Our target was an ANTAR domain-containing protein from Streptomyces: MAEAARPVWSESRDGTALQELLKQRGCDGVDAVMVTMQVVGCGLAEAQEMFFAAPCRTAELSFHNAVMDGLERFQDDA

Our starting binder was an antibody Fv: VH: QVQLVQSGAEVKKPGSSVKVSCKASGGTFTNYFMHWVRQAPGQGLEWIGRIEPGDGGTNYNQKFKGRATITADKSTSTAYMELSSLRSEDTAVYYCARERTFPSYYLDYWGQGTLVTVSS VL: QIQLTQSPSSLSASVGDRVTITCSASSSVAAIYWYQQKPGKAPKAWIYYNSHLASGVPSRFSGSGSGTDYTLTISSLQPEDFATYYCQQISNGLFTFGGGTKVEIK

In silico complex, binder last:
């Protein structure tokens, strides 16, 4: 995956274009974050930020936020 | 529901220190970073630093390194910010604000603010 | 450390106007986050990951941008939108805020 994705990043430096390619190739979730780290040469936090900032990952962001919101409600005494 | 409740307003003399508290309720305290942000009268937001309550790791704005100390008490779900060697320029409203440790890099809930007045 | 420059520092506009606020980073960032602050109140999370609206934020708000240049847009300004808007970024665990843009209703 990284070999196919590297030209997209190196030529454009466009995080959205990178994530679109990864999604089109079925590279999702943790795998997409790991490939982003490898291709961009960045740490986990920066790769996650780039992943969730891409418009093509809005459903994943919304799902993840719903899970986190649910965990907060289980811990609430109300 | 998440709530951050801060300690009351303080009046301090130059050269002294202040310690502001922020008690969190709703959610697991160790799943979040706690931030401190200040706002001088009529001015913008200025980030002071953050703490990860789970392991005690901190990051500071270099401007405040050496004067600000951020701590947390997991047993009471309370974060603290102590600012030493106070000057009149430190007069501001001090906010605590939380950040999810994953996947968040923004401050989703804020405390009500604590006015600290440093008067000579 | 990355600096964020907001412009304009203030603006006045009429109800119904389209308003655009910019946030420029001193070097490339992965995302920008926006906060709304009304006088006398704590800031509220408003837009995160460039363009995702926080819960309860009206759909007239939008965010866009990449690299160093980001915007917050209000498509049709309403009286309740007067506030100061701040952008924020994170790099290496360090947070930076822009200087703020005050929006006043004519």
């Amino acid at each position: 995956m990284a070999e196919a994705a590297r030209p997209v990043w190196s030529e454009s430096r466009d995080g959205t274009a990178l994530q679109e390619l990864l999604k089109q190739r079925g590279c999702d979730g943790v795998d997409a974050v790991m490939v982003t780290m490898q291709v961009v040469g960045c740490g986990l936090a920066e790769a996650q930020e780039m992943f969730f900032a891409a418009p093509c990952r809005t459903a994943e962001l919304s799902f993840h936020n719903a899970v986190m919101d649910g965990l907060e409600r289980f811990q609430d005494d109300a | 529901q998440v709530q951050l409740v801060q300690s009351g307003a303080e009046v301090k003399k130059p050269g002294s220190s202040v310690k502001v508290s922020c008690k969190a309720s709703g959610g697991t305290f160790t799943n979040y970073f706690m931030h401190w942000v200040r706002q001088a009268p009529g001015q913008g937001l200025e980030w002071i630093g953050r703490i990860e309550p789970g392991d005690g790791g901190t990051n500071y704005n270099q401007k405040f390194k050496g004067r600000a100390t951020i701590t947390a008490d997991k047993s009471t779900s309370t974060a603290y910010m102590e600012l030493s060697s106070l000057r009149s320029e430190d007069t501001a409203v001090y906010y605590c604000a939380r950040e999810r440790t994953f996947p968040s890099y923004y401050l989703d809930y804020w405390g009500q603010g604590t006015l600290v007045t440093v008067s000579s | 450390q990355i600096q964020l420059t907001q412009s304009p520092s203030s603006l006045s506009a009429s109800v119904g106007d389209r308003v655009t606020i910019t946030c420029s980073a001193s070097s490339s960032v992965a995302a920008i986050y926006w906060y709304q602050q009304k006088p006398g109140k704590a800031p509220k999370a408003w837009i995160y990951y460039n363009s995702h609206l926080a819960s309860g934020v009206p759909s007239r708000f939008s965010g866009s941008g990449s690299g160093t240049d980001y915007t917050l847009t209000i498509s049709s300004l309403q009286p309740e939108d007067f506030a100061t808007y701040y952008c924020q970024q994170i790099s290496n665990g360090l947070f930076t805020f822009g200087g703020g843009t005050k929006v006043e209703i004519k």

The site lay on the target's helices, between A45 and D76. The light chain met target E49 and a largely hydrophobic patch of F52, A53 and L61. The heavy chain reached target Q48, F52 and H64, and an acidic stretch including D69 and E72.

Numbering runs sequentially along each chain rather than by an antibody scheme. Every complex here was modeled, so structures and binding outcomes alike are predictions, not measurements. Each design was compared with the incumbent, the best one up to that point.

## Design 1: light 49

We begin with Y to W at light position 49, which scored below the incumbent. This CDR-L2 tyrosine had rested against target E49, F52, A53 and L61. With tryptophan, the complex could not be modeled reliably, perhaps because the larger ring did not fit among those neighbors.

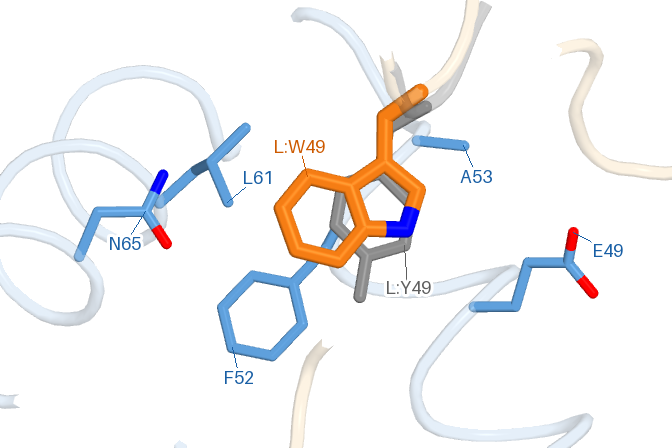
Y to W at light position 49 is shown near target E49, F52, A53 and L61, with the old side chain gray, the new one orange and the target's residues blue. Each close-up shows one of several predicted models, with close polar atoms joined by dashes; the text follows the consensus of the predictions, so the two can differ.

## Design 2: light 31

A to N at light position 31, in CDR-L1, was expected to hurt binding. The alanine had only grazed target E49 and A53, yet asparagine left the binder's placement uncertain. A faint contact may still leave little room for a larger, polar group.

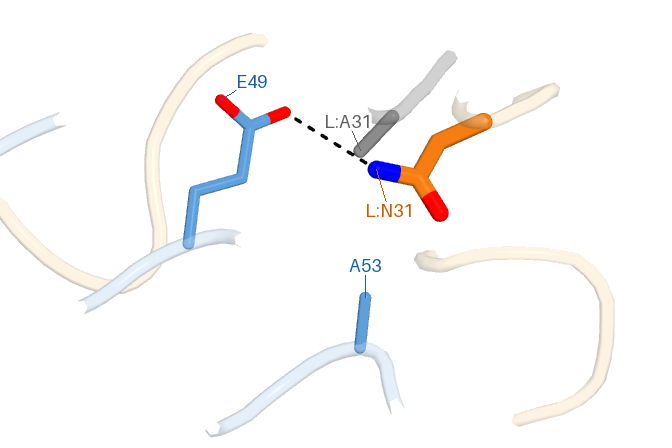
A to N at light position 31 appears beside target E49 and A53.

## Design 3: heavy 100 and 105, light 48

This design combined R to S at heavy position 100, Y to L at heavy position 105 and Y to F at light position 48. It scored below the incumbent. Heavy R100 had formed a salt bridge with target D69, while heavy Y105 and light Y48 had hydrogen-bonded to target Q48 and N65, respectively. The replacements removed a charge and two hydroxyls, and no dependable structure emerged. We cannot assign the loss to any one of them.

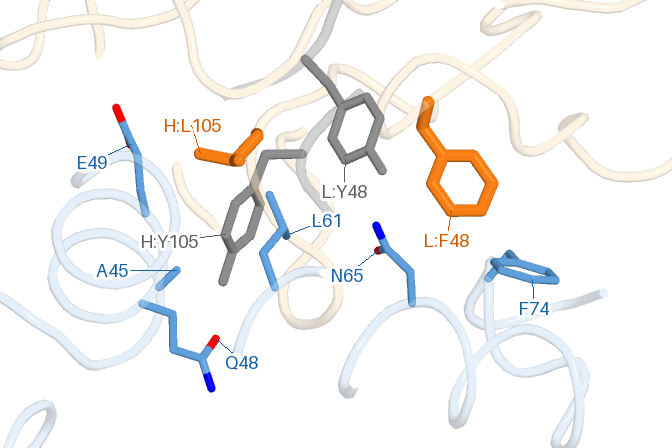
Y to L at heavy position 105 and Y to F at light position 48 appear with target A45, Q48, E49, L61 and N65.

## Design 4: heavy 103

With P to E at heavy position 103, the design scored below the incumbent. This CDR-H3 proline had leaned on target F52 and H64, whereas the glutamate's contacts could not be established. Glutamate may have loosened the loop, or brought an unwelcome charge to an aromatic surface.

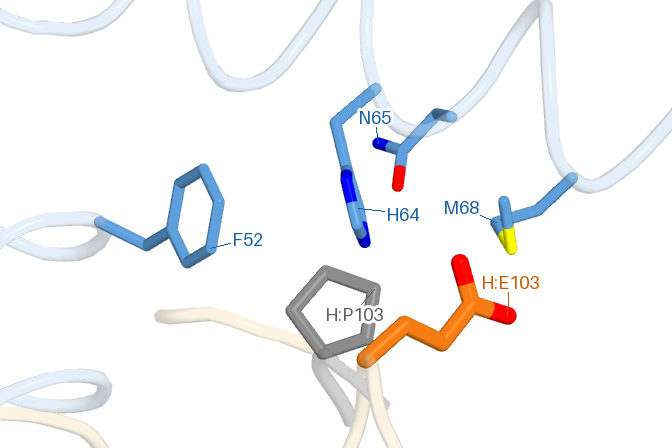
P to E at heavy position 103 is drawn with target F52, H64, N65 and M68.

## Design 5: light 49

Y to I at light position 49 was expected to hurt. Isoleucine kept hydrophobic character, but gave no trustworthy arrangement against target E49, F52, A53 and L61. Taken with the tryptophan result, this suggested that the patch suited tyrosine's particular size and flat shape.

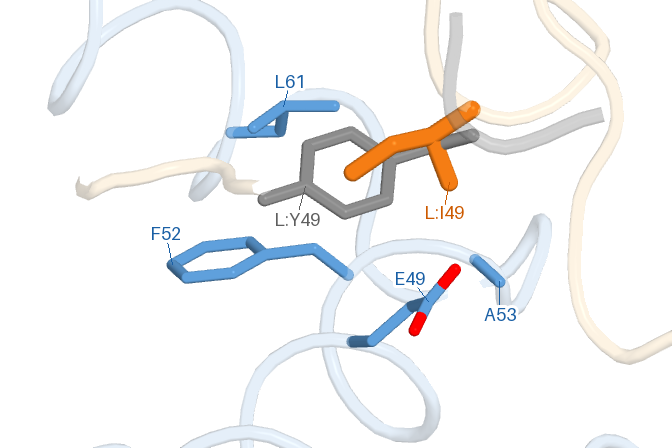
Target E49, F52, A53 and L61 accompany Y to I at light position 49.

## Design 6: heavy 101

T to G at heavy position 101 scored about level with the incumbent and was not kept. Neither residue held a steady contact with the target. Even within CDR-H3, then, a side chain could apparently be removed at little cost.

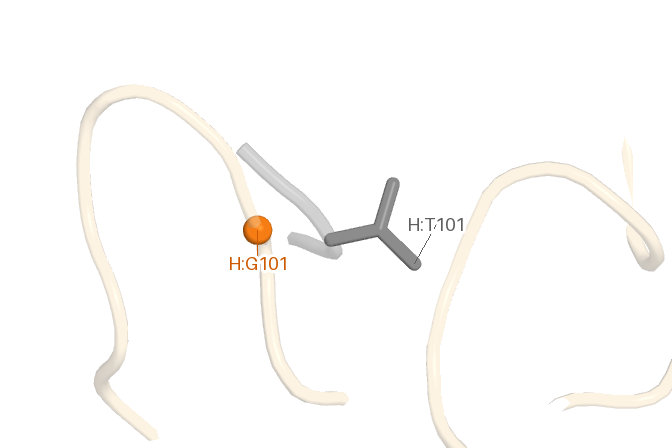
T to G at heavy position 101 is shown with no target residue close enough to draw.

## Design 7: light 31, 48 and 50

In the light chain, A to H at position 31, Y to F at position 48 and N to W at position 50 together scored below the incumbent. Light A31 and N50 had brushed target A53, and light Y48 had contacted target L61 and N65. The new interface was uncertain. Crowding near target A53 was plausible, although the replacements' effects could not be separated.

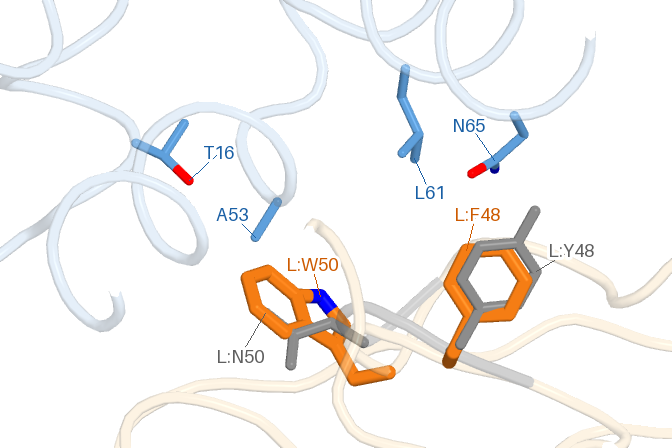
Y to F at light position 48 and N to W at light position 50 appear with target T16, A53, L61 and N65.

## Design 8: heavy 27, light 31 and 48

Next came G to T at heavy position 27, A to H at light position 31 and Y to H at light position 48. The combination was expected to hurt. Heavy G27, in CDR-H1, had skimmed target E72 and Q75, while the light positions faced target E49, A53, L61 and N65. With separate regions altered and no reliable complex, the cause remained open.

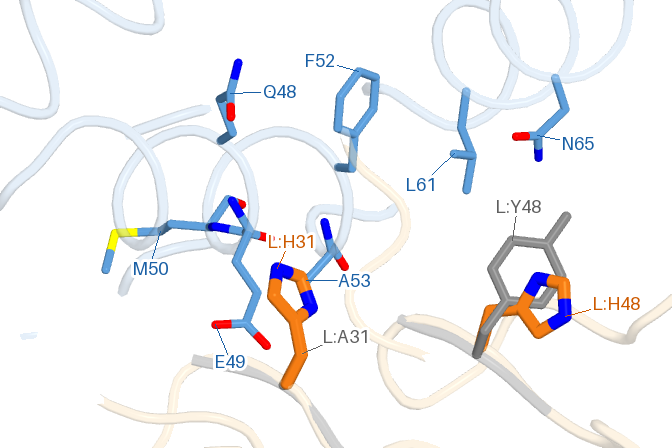
A to H at light position 31 and Y to H at light position 48 are overlaid on the earlier pose near target E49, A53, L61 and N65.

## Design 9: heavy 98

R to N at heavy position 98 scored below the incumbent. The CDR-H3 arginine had made a salt bridge with target E72, and without it the binder found no convincing placement. Asparagine, short and neutral, presumably supplied neither the reach nor the charge.

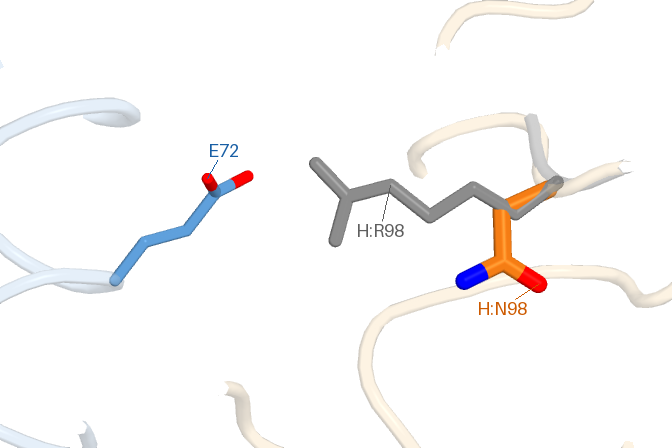
R to N at heavy position 98 is overlaid on the earlier pose beside target E72.

## Design 10: light 48

Y to Q at light position 48 was expected to help, and this design became the incumbent. At this framework position, glutamine preserved both the packing against target L61 and the hydrogen bond to target N65. Nearby, light H52 gained a contact with target S62. A slimmer, more flexible side chain may have let CDR-L2 settle against the helix.

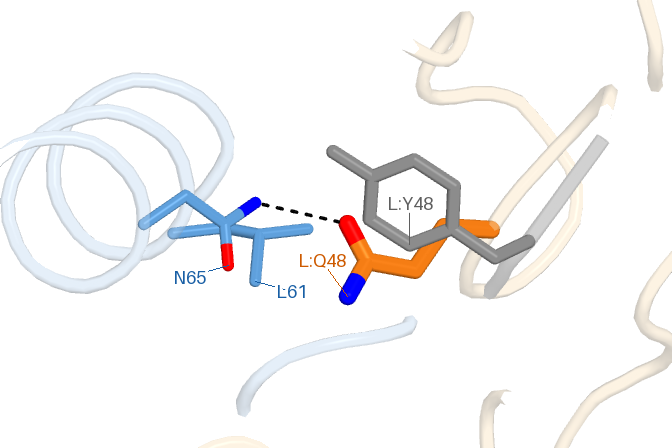
Y to Q at light position 48 appears with target L61 and N65.

## Design 11: heavy 102, light 48 and 90

This design combined F to T at heavy position 102, Q to L at light position 48 and I to Y at light position 90. It scored above the incumbent, and all three replacements were carried forward.

Heavy F102 had lain against target Q48, F52 and H64, whereas threonine made a backbone hydrogen bond to that histidine. In CDR-L3, light I90 had scarcely reached target E49, but the larger tyrosine settled against target A45. There were losses too. Light L48 gave up target L61 and the hydrogen bond to target N65, which it now only grazed, and heavy P103 lost a contact with target L61. The new interactions may have outweighed these losses, but no single replacement could take the credit.

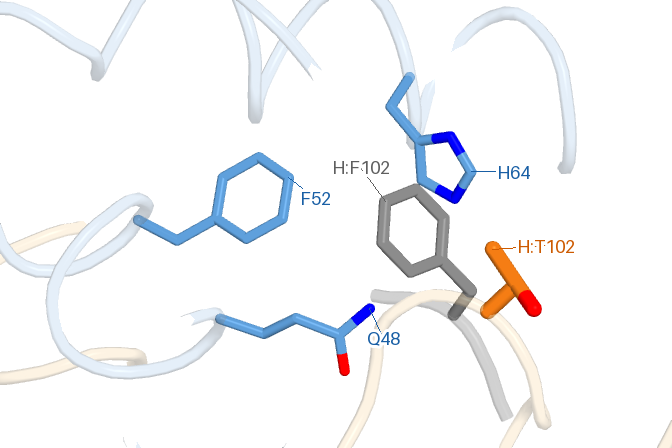
F to T at heavy position 102 is drawn with target Q48, F52 and H64.

## Design 12: heavy 98

On this new background, R to N at heavy position 98 scored far below the incumbent. Again it removed the salt bridge to target E72 and left no dependable complex. Seeing this on two backgrounds strengthened the case that the charge pair mattered.

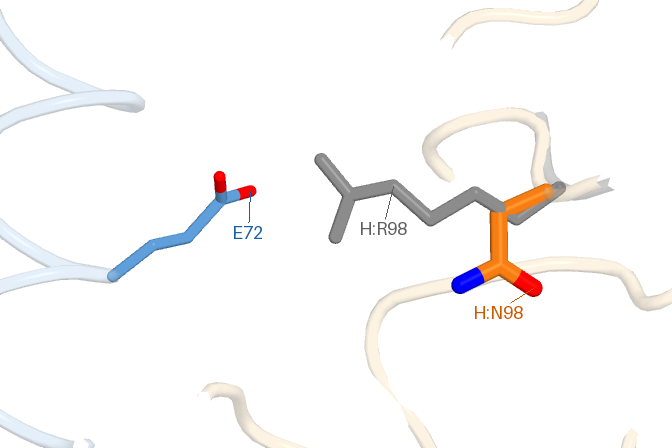
Target E72 is shown with R to N at heavy position 98, overlaid on the earlier pose.

## Design 13: light 31

A to K at light position 31 was expected to hurt greatly. By now the alanine sat against target E49, so lysine might seem a natural partner, yet the binder could not be placed with confidence. As with asparagine, lack of room was a plausible explanation, despite the complementary charge.

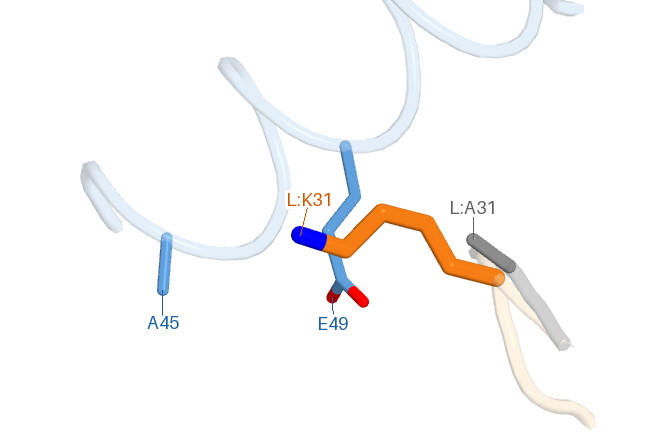
A to K at light position 31 is overlaid on the earlier pose near target A45 and E49.

## Design 14: heavy 105

With Y to R at heavy position 105, the design scored far below the incumbent. The CDR-H3 tyrosine had covered target A45 and E49 while hydrogen-bonding to target Q48. Arginine's contacts were uncertain, but its flexible chain probably could not reproduce a rigid ring with a polar tip.

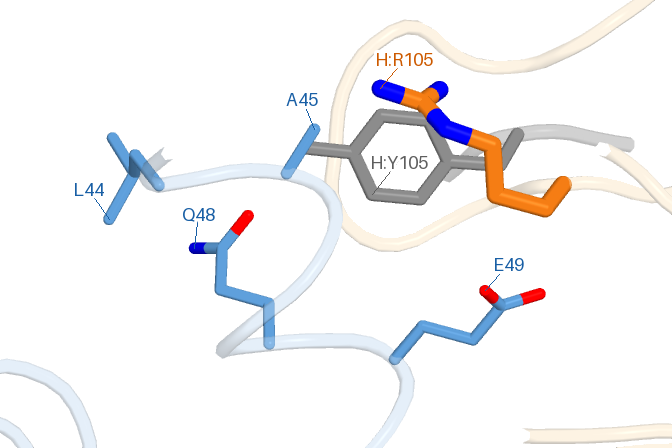
Y to R at heavy position 105 appears with target L44, A45, Q48 and E49.

## Design 15: heavy 105 and 106, light 50

Together, Y to L at heavy position 105, Y to R at heavy position 106 and N to L at light position 50 were expected to hurt severely. Heavy Y106 and light N50 had made only glancing contacts, with target N65 and A53 respectively. That made losing heavy Y105 and its hydrogen bond to target Q48 a reasonable suspect, though this design neither isolated it nor yielded a reliable structure.

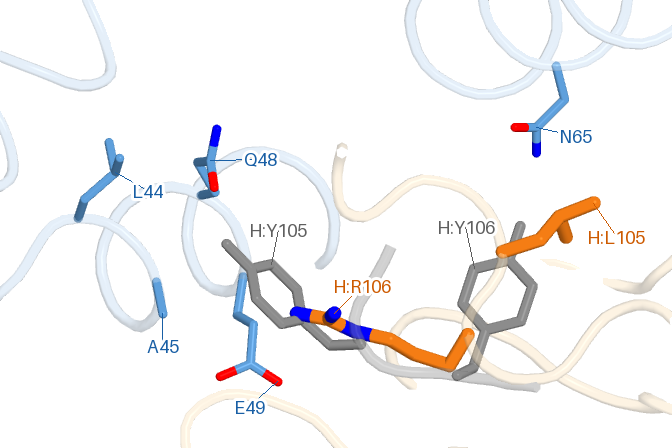
Y to L at heavy position 105 and Y to R at heavy position 106 are overlaid on the earlier pose near target A45, Q48, E49 and N65.

## Design 16: light 30

A to E at light position 30 scored far below the incumbent. This CDR-L1 alanine had nestled against target E49, and glutamate gave no credible bound arrangement. Repulsion between the carboxylates was a likely reason, though added bulk could also have contributed.

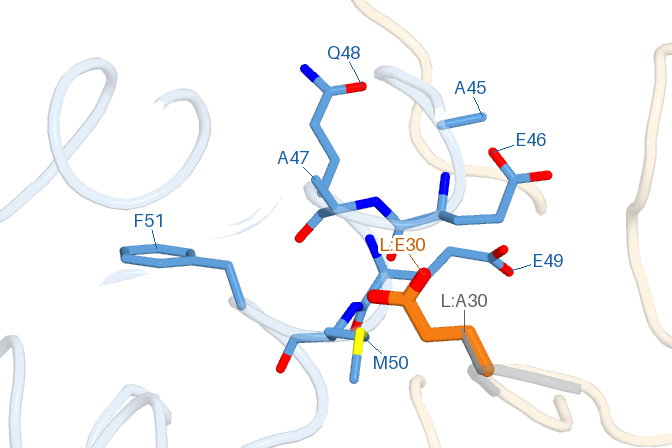
A to E at light position 30 is overlaid on the earlier pose beside target residues A45 through F51.

## Design 17: light 49

Y to W at light position 49, on the current background, was expected to hurt greatly. Tyrosine still spanned target E49, F52, A53 and L61, and tryptophan again left the interface unresolved. The changes elsewhere had apparently made no room for it.

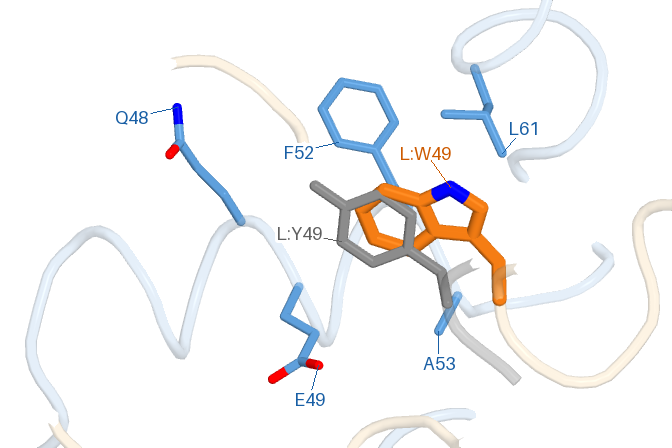
Y to W at light position 49 is drawn with target Q48, E49, F52, A53 and L61.

## Design 18: heavy 53

P to F at heavy position 53, in CDR-H2, scored above the incumbent and was kept. Neither residue touched the target consistently, so direct contacts did not explain the gain. Heavy F29, in CDR-H1, newly rested against target Q75, which suggested an indirect adjustment of the neighboring loop.

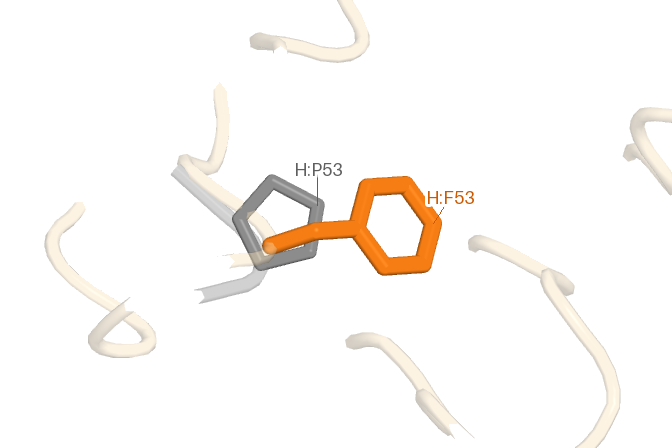
P to F at heavy position 53 is shown with no target residue close enough to draw.

## The resulting binder

The best design overall was design 18: VH: QVQLVQSGAEVKKPGSSVKVSCKASGGTFTNYFMHWVRQAPGQGLEWIGRIEFGDGGTNYNQKFKGRATITADKSTSTAYMELSSLRSEDTAVYYCARERTTPSYYLDYWGQGTLVTVSS VL: QIQLTQSPSSLSASVGDRVTITCSASSSVAAIYWYQQKPGKAPKAWILYNSHLASGVPSRFSGSGSGTDYTLTISSLQPEDFATYYCQQYSNGLFTFGGGTKVEIK

It carried P to F at heavy position 53, F to T at heavy position 102, Y to L at light position 48 (by way of Q) and I to Y at light position 90. It scored far above the start, and its interface was predicted with moderate confidence.

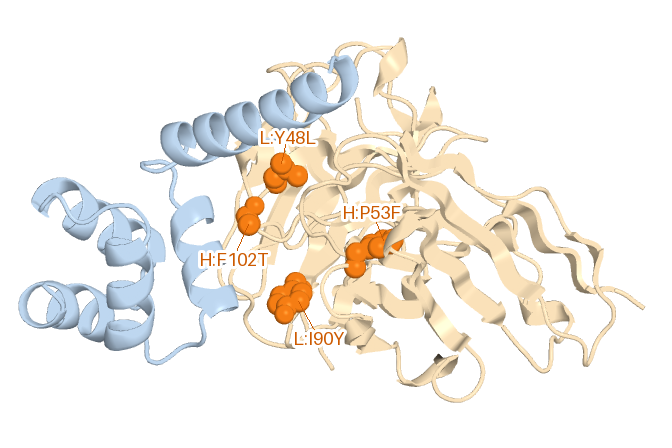
The whole final complex shows the target in pale blue, the binder in pale orange and the side chains that differ from the start as orange spheres.

So what did this target want from a binder? The predictions favored long, positive side chains facing its acidic stretch: heavy R98 against target E72 and, less directly tested, heavy R100 against target D69 and E72. They favored tyrosine at light 49 over target E49, F52, A53 and L61, and at heavy 105 beside target A45, Q48 and E49. They also favored proline at heavy 103 against target F52, and small alanines at light 30 and 31 against target E49, where the untested light Y33 supplied a hydrogen bond.

There was room for change around that core. Glutamine was favored over tyrosine at light 48, and leucine there did better still in combination with heavy T102 and light Y90. Phenylalanine was favored at heavy 53, outside the direct contacts. The predictions argued against resizing light Y49, giving up the arginine at heavy 98, or putting glutamate at heavy 103 or light 30. They also argued against adding lysine at light 31 or arginine at heavy 105: beside target E49, fit appeared to matter more than an opposite charge.